The target was the nitrite reductase small subunit from Corynebacterium.

Target sequence: MTVTTATRTFTVCRAEELEENLGAGVLLPDGTQIALFRVPTGEPDRAGRMPDSTVFAVSNIDPYSGAAVISRGIVGEVDGEPTVASPLLKQRFSLSDGHSLEDADHRLAVYPVETSGGRILVRC

Starting minibinder: GPFARFVDDERYAQSLERAMRRAPPGGLEKFDSLDEPEVRRALGARDSEPFRRVRALYRRLRRERQ

Predicted starting complex, target first:
């Protein structure tokens, strides 16, 4: 995404529109379909205030089926790494780098994400 | 208006339909779980028309490709 191609930054939504651990499917203007996940980084404090969170953007295309359903997947964690399980076939993927936990032959594309002024920006 | 849009049930259903129609012989088995209750819930398929349409297509394709 660096010096070899022009990349675009899309303002997708406000951070408050993302529920923690609940995926959101998004169609970008160039036709790319992504899945956004906001994953909390710790436990709520005694007042119930949620900690900071990390936003991940991955392809919405399940590479095992070809269907754009990853945003309907179940967020989980394996050894401290946040994951999503495909709703159709249950294969799990790292949200950080997209690799499948089930085999070496499948992965999700991962897109850089930035939060600026309360808005979620995705580069692709 | 914004250029990015949240995906709704119809788009999810259309994506499933396209994936099933493009599946090679033997590849349709990847969709066998569409009738499982937990999968239907995850995909938002609680009797919504788009997902009923997806399941009907799956059953038709299974019959045609036997």
């Amino acid at each position: 995404m660096t010096v070899t191609t022009a990349t675009r930054t899309f303002t997708v939504c406000r951070a408050e529109e993302l529920e923690e651990n609940l995926g959101a499917g998004v169609l970008l203007p160039d036709g790319t379909q992504i899945a956004l996940f906001r994953v909390p980084t710790g436990e709520p404090d005694r007042a119930g205030r949620m900690p900071d969170s990390t936003v991940f953007a991955v392809s919405n295309i399940d590479p095992y089926s070809g269907a754009a359903v990853i945003s309907r997947g179940i967020v989980g964690e394996v050894d401290g790494e946040p994951t999503v399980a495909s709703p159709l076939l249950k294969q799990r993927f790292s949200l950080s780098d997209g690799h499948s936990l089930e085999d070496a032959d499948h992965r999700l594309a991962v897109y850089p994400v930035e939060t600026s002024g309360g808005r979620i920006l995705v580069r692709c | 208006g914004p250029f990015a849009r949240f995906v709704d049930d119809e788009r999810y259903a259309q994506s499933l339909e396209r994936a099933m129609r493009r599946a090679p012989p033997g590849g349709l088995e990847k969709f066998d779980s569409l009738d499982e209750p937990e999968v239907r819930r995850a995909l938002g398929a609680r009797d919504s028309e788009p997902f009923r349409r997806v399941r009907a297509l799956y059953r038709r394709l299974r019959r045609e490709r036997q």

All structures and binding effects described here are computed predictions rather than measurements, and they may be mistaken.

The first variant, S15W, was far less likely to bind than the starting design, by the model. In the binder's first helix, S15 had rested against target A68 and hydrogen-bonded to its backbone. Tryptophan probably could neither fit that close approach nor replace the hydroxyl, although the variant gave no reliable pose to inspect. The starting design remained the current lead.

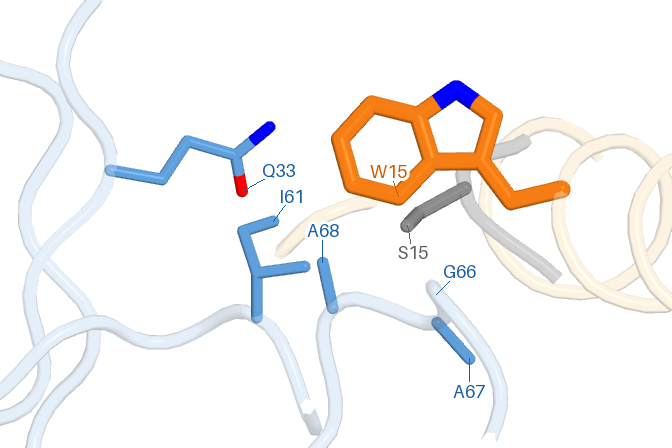
S15W near target G66, A67 and A68, with the old side chain in gray, the new one in orange and target residues in blue. The close-ups each come from a single predicted structure, whose polar contacts are dashed; the text follows the consensus of the predictions, so the two can differ.

M20I and L43F together were predicted to be advantageous, and this variant became the current lead. Binder position 20, in helix 1, made no lasting target contact with either residue. In a binder loop, L43 had lain against target V69, R72 and P87; phenylalanine kept these neighbours and added L88, while giving up a backbone hydrogen bond to R72. Binder Y12 and L16 also lost touch with target A68 and A67, respectively, and binder E38 lost its salt bridge to target K90. Broader coverage of a hydrophobic patch plausibly outweighed those losses, though neither edit was tested alone.

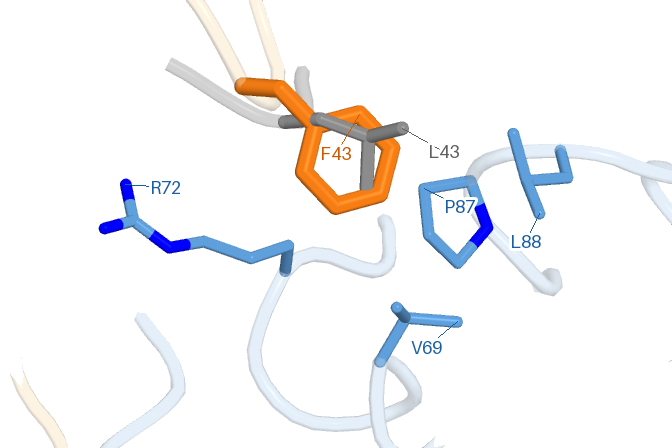
L43F beside target V69, R72, P87 and L88.

A4I made the design less likely to bind than the current lead, by the model. In the binder's N-terminal loop, A4 had touched target V12, and isoleucine extended to F10 and P29 as well. Farther away, binder E38 regained its salt bridge and the backbone of binder A42 hydrogen-bonded to target R72, but binder F6 lost target E17. The branched side chain may have gained its contacts by nudging the loop out of place.

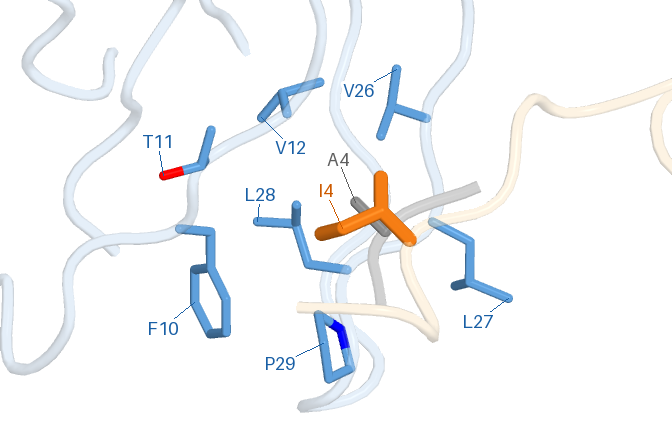
A4I among target F10, V12, L28 and P29.

Pairing R11E with A45P left predicted binding about the same, and the current lead stood. On binder helix 1, R11 had only grazed target L27 and Q33, and glutamate grazed just L27. Binder loop position 45 had no steady partner before or after. Such marginal contact probably explains why even a charge reversal could be accommodated.

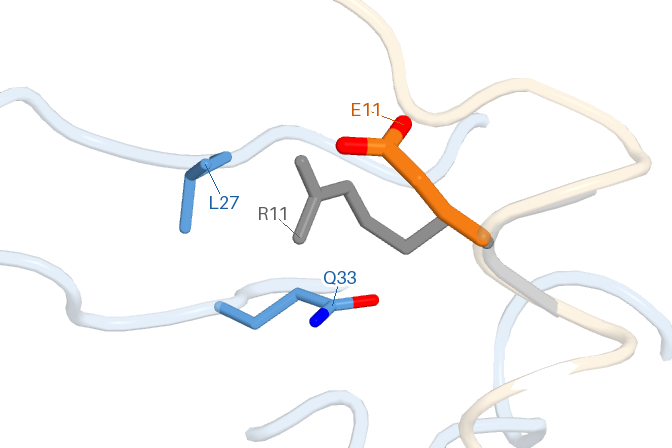
R11E next to target L27 and Q33.

The next variant combined A4I with K30L and was predicted to be damaging. Binder I4 spread from target V12 onto F10, L28 and P29, and binder F6 again lost target E17. In helix 2, binder K30 had hydrogen-bonded to the backbone of target Y64 and leaned on S65 and L89; leucine, with no side-chain donor, kept only L89. Since A4I was unfavorable alone, the cost of K30L remained uncertain.

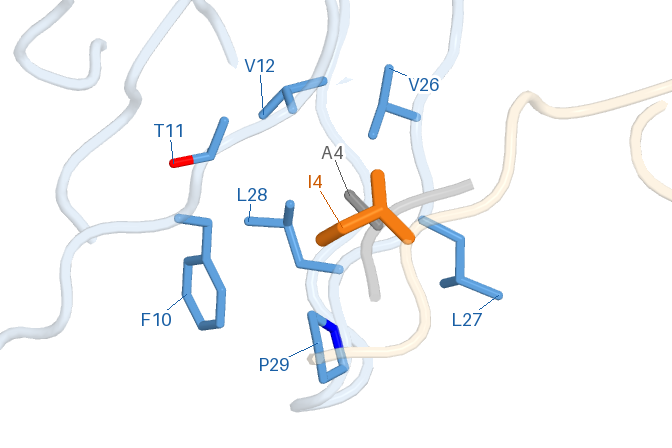
A4I in the variant carrying K30L, with target F10, V12, L28 and P29.

With Y12I, the design was more likely to bind, by the model, and the edit joined the current lead. The binder's helix 1 tyrosine had hydrogen-bonded to target S71 and the G25 backbone while contacting V69 and R72. Isoleucine retained only the R72 contact, so the contacts do not explain the gain. Perhaps a smaller aliphatic side chain let the helix settle more comfortably; hydrogen bonds at an interface can be worth little when they merely replace bonds to water.

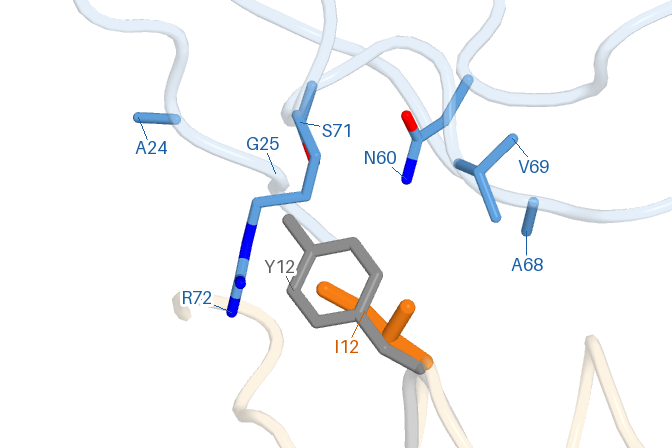
Y12I with target G25, V69, S71 and R72.

A45P combined with S48E was predicted to be advantageous, and both were carried into the current lead. Neither binder loop position held a steady target contact before or after, leaving the gain without a direct explanation. Proline might have stiffened the loop, or glutamate might have improved the local charge balance. A45P had earlier been part of a neutral pair, but on a different background, so neither edit could be given the credit.

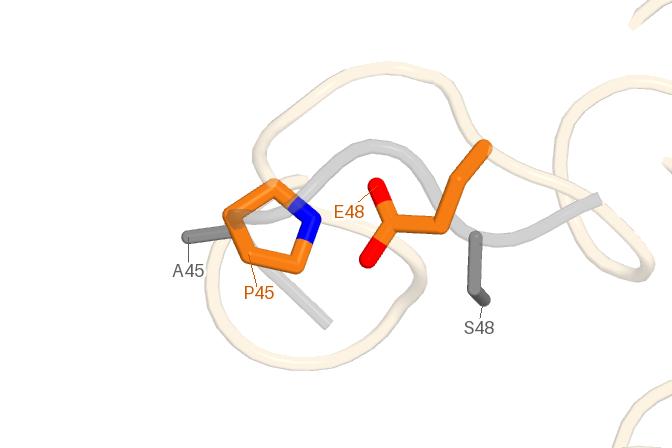
A45P and S48E, with no target residue near enough to be drawn.

By the model, L16A left the design far less likely to bind. From binder helix 1, L16 had rested on target V69, whereas alanine met L88 instead. The surrounding interface shifted too: binder I12 picked up target V69, binder F31 traded target S65 for L89, binder S33 touched target K90, and binder K30 lost its hydrogen bond to target Y64. This suggested that leucine's bulk helped seat both helices, and that the new contacts were poor compensation.

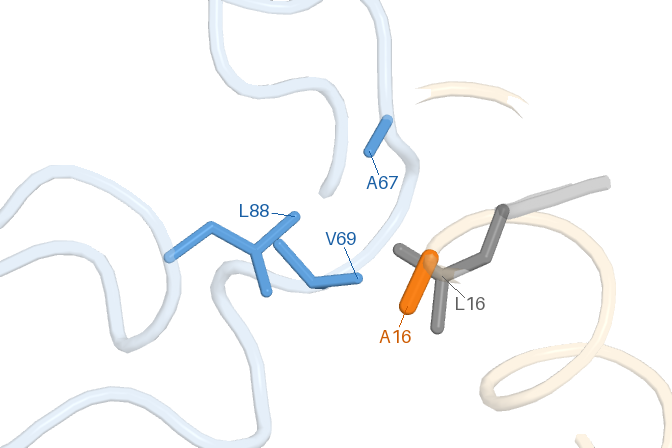
L16A near target A67, V69 and L88.

Introducing S15F and L16Y together was predicted to be severely damaging. The binder's serine had hydrogen-bonded to target A68 and its leucine had covered target V69, but with the aromatic pair no dependable placement emerged. Crowding of helix 1 against this target loop seemed likely and would agree with S15W, although the two edits could not be separated.

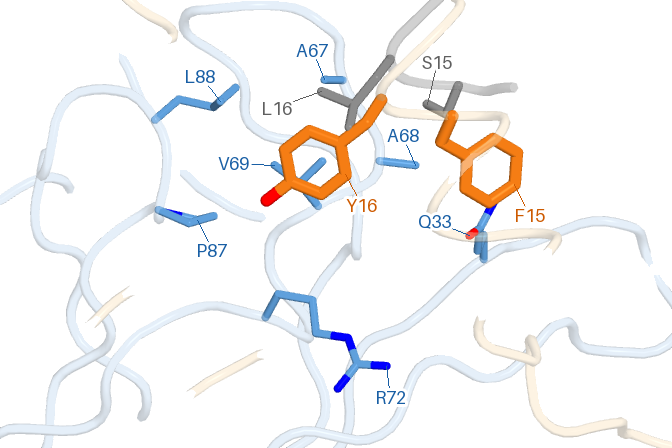
S15F and L16Y with target A67, A68, V69 and L88.

A variant carrying F3T and F43R was much less likely to bind than the current lead, by the model. Binder loop position 3 only brushed target L27 and P29 with either residue. Binder F43, however, had covered target V69, R72 and P87, and arginine found no stable contact at all. The backbone hydrogen bond from binder A42 to target R72 also disappeared, while binder L16 gained target L88. Position 43 was the likelier cause.

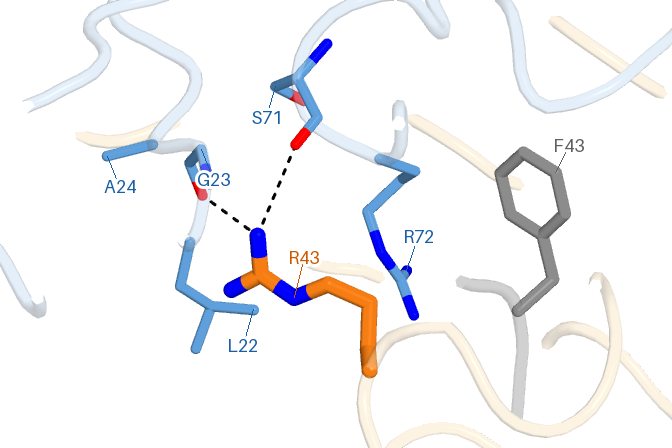
F43R near target A24, S71 and R72, with the old binder laid onto the new pose.

F43R alone was also predicted to be severely damaging, showing that this edit sufficed without F3T. The binder's arginine merely skimmed target R72, abandoning V69 and P87, and binder L16 again reached target L88. A positive charge was probably doubly unsuitable here, since it removed a hydrophobic cover and faced the target's own arginine.

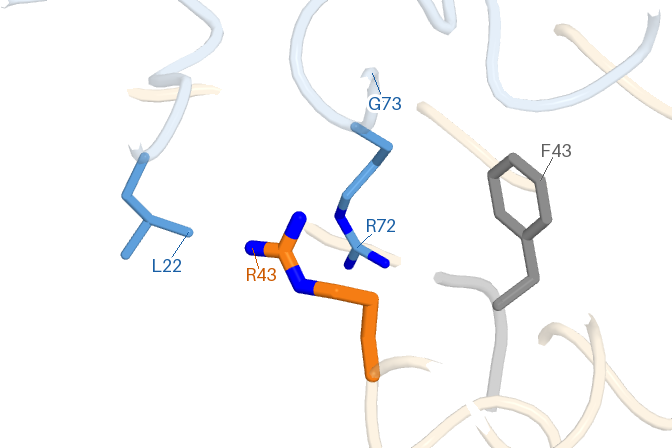
F43R near target L22, R72 and G73, with the old binder superimposed on the new pose.

P2I with F31W made binding less likely, by the model. In the binder's N-terminal loop, position 2 exchanged a glancing contact with target P29 for equally faint ones with T11 and V12. On helix 2, binder W31 met target S65 and L88 just as phenylalanine had, but neighbouring K30 lost its hydrogen bond to the target Y64 backbone. The larger ring may have displaced the lysine, though a contribution from P2I could not be excluded.

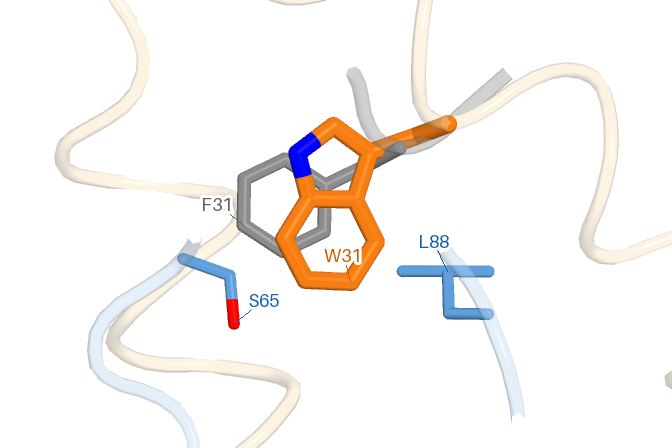
F31W against target S65 and L88.

A4N was predicted to be tolerated, with no clear gain, and was not kept. Where binder A4 had touched target V12, asparagine hydrogen-bonded to the T11 backbone and contacted V26, L28 and P29. Binder F3 settled onto target T11, V12 and C13, while binder R5 lost its backbone pairing with target L27. The loop apparently found an equivalent arrangement, and unlike A4I, this one preserved the contact between binder F6 and target E17.

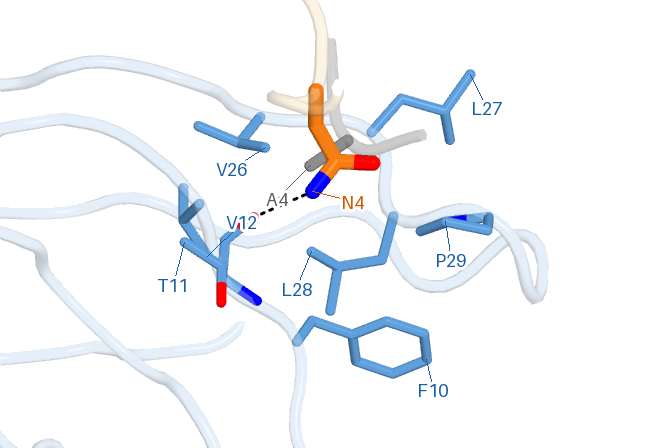
A4N among target T11, V26, L28 and P29.

After F3Y, the design was about as likely to bind as the current lead, by the model, and the edit was set aside. Either ring in this binder loop made only light contact with target L27 and P29, so the added hydroxyl presumably had little to gain or disturb.

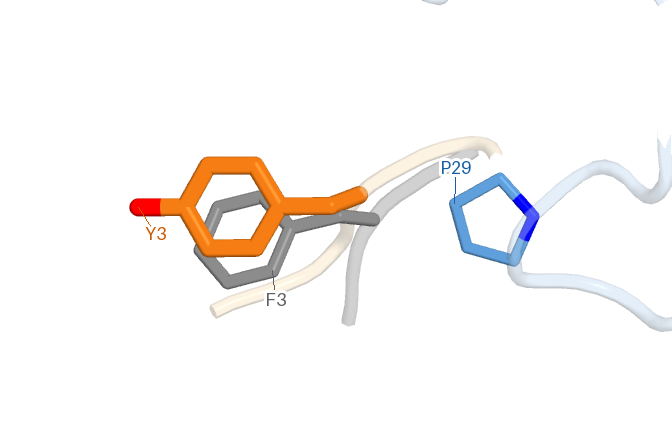
F3Y beside target P29.

The combination of D9Q and L16I, both in binder helix 1, was predicted to be damaging. D9 had formed a salt bridge with target R72, which neutral glutamine scarcely reached. Binder I16 kept leucine's contact with target V69; elsewhere, binder E38 gained target K90 and binder F6 lost target E17. Losing the charge pair was a plausible cause, but a β-branched residue in the helix could also have contributed.

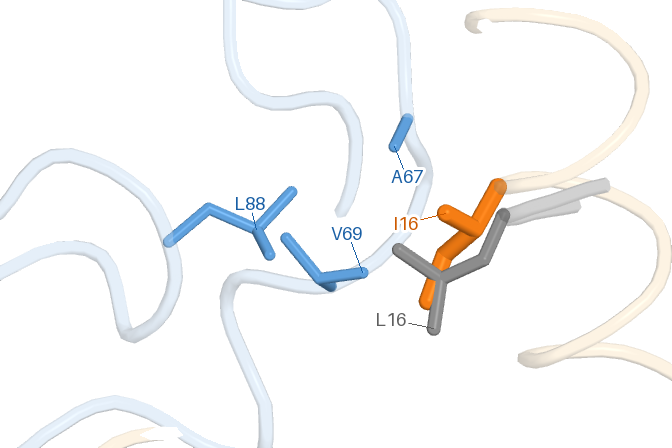
L16I with target A67, V69 and L88.

I12M was tolerated in the prediction, performing about like the current lead without replacing it. On binder helix 1, methionine kept isoleucine's contact with target R72 and added V69. Tyrosine had also reached V69, so touching that residue from this position did not appear to be decisive.

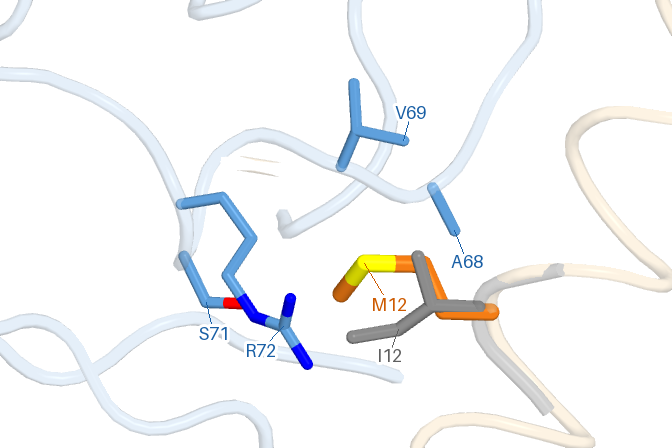
I12M near target A68, V69, S71 and R72.

F6L together with L16S made the design far less likely to bind, by the model. In the binder's N-terminal loop, F6 had spanned target C13, E17, A24 and V26, while L16 in helix 1 had covered target V69. No trustworthy pose remained. Shrinking one hydrophobic anchor and making another small and polar probably weakened separate parts of the interface at once, though the share due to F6L was unknown.

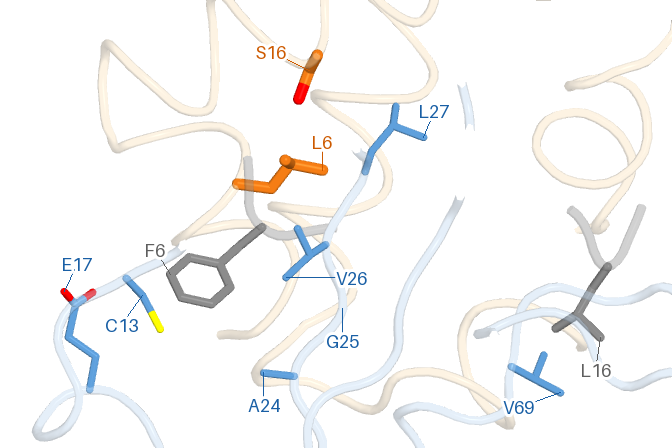
F6L and L16S with target C13, E17, A24, V26 and V69.

The best design overall carried Y12I, M20I, L43F, A45P and S48E. By the model, it was far more likely to bind than the starting design, and its interface was predicted with confidence.

Final sequence: GPFARFVDDERIAQSLERAIRRAPPGGLEKFDSLDEPEVRRAFGPRDEEPFRRVRALYRRLRRERQ

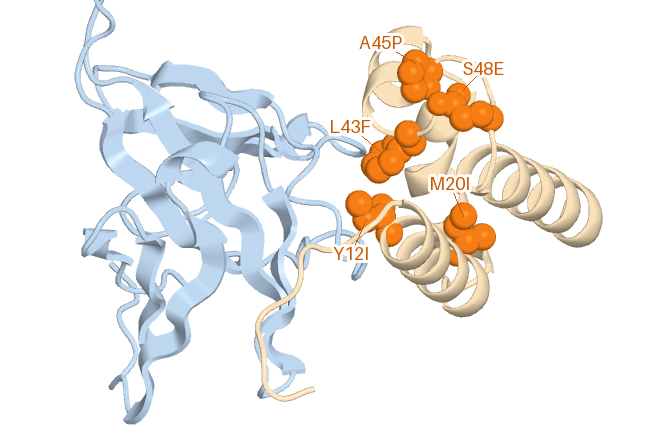
The whole final complex, with the target in pale blue, the binder in pale orange and side chains that differ from the start as orange spheres.

Taken together, the predictions favored hydrophobic coverage of the target loops around V69, P87 and L88. On the binder, that meant phenylalanine at 43 and leucine at 16, the two anchors supported by single edits, with F31 and L34 against target L88. Binder position 12 did better with isoleucine or methionine than with tyrosine, and position 15 suited a small hydrogen-bonding serine against target A68. Around these, the best design kept salt bridges from binder D9 and E36 to target R72 and K90, and hydrogen bonds from binder K30 and S33 to the target backbone at Y64 and L88. Its N-terminal loop paired the backbones of R5 and V7 with target L27 and G25, with the binder's aromatic F6 lying alongside. Several of these contacts were never tested individually.

The predictions argued against arginine at binder position 43, alanine at 16, a bulky aromatic at 15 and isoleucine at 4. Less certainly, because the edits came in pairs, they also disfavored neutralizing binder D9, shrinking F6 or enlarging F31. Binder positions 3 and 11 appeared more forgiving, and extra contacts alone were no guarantee of better predicted binding.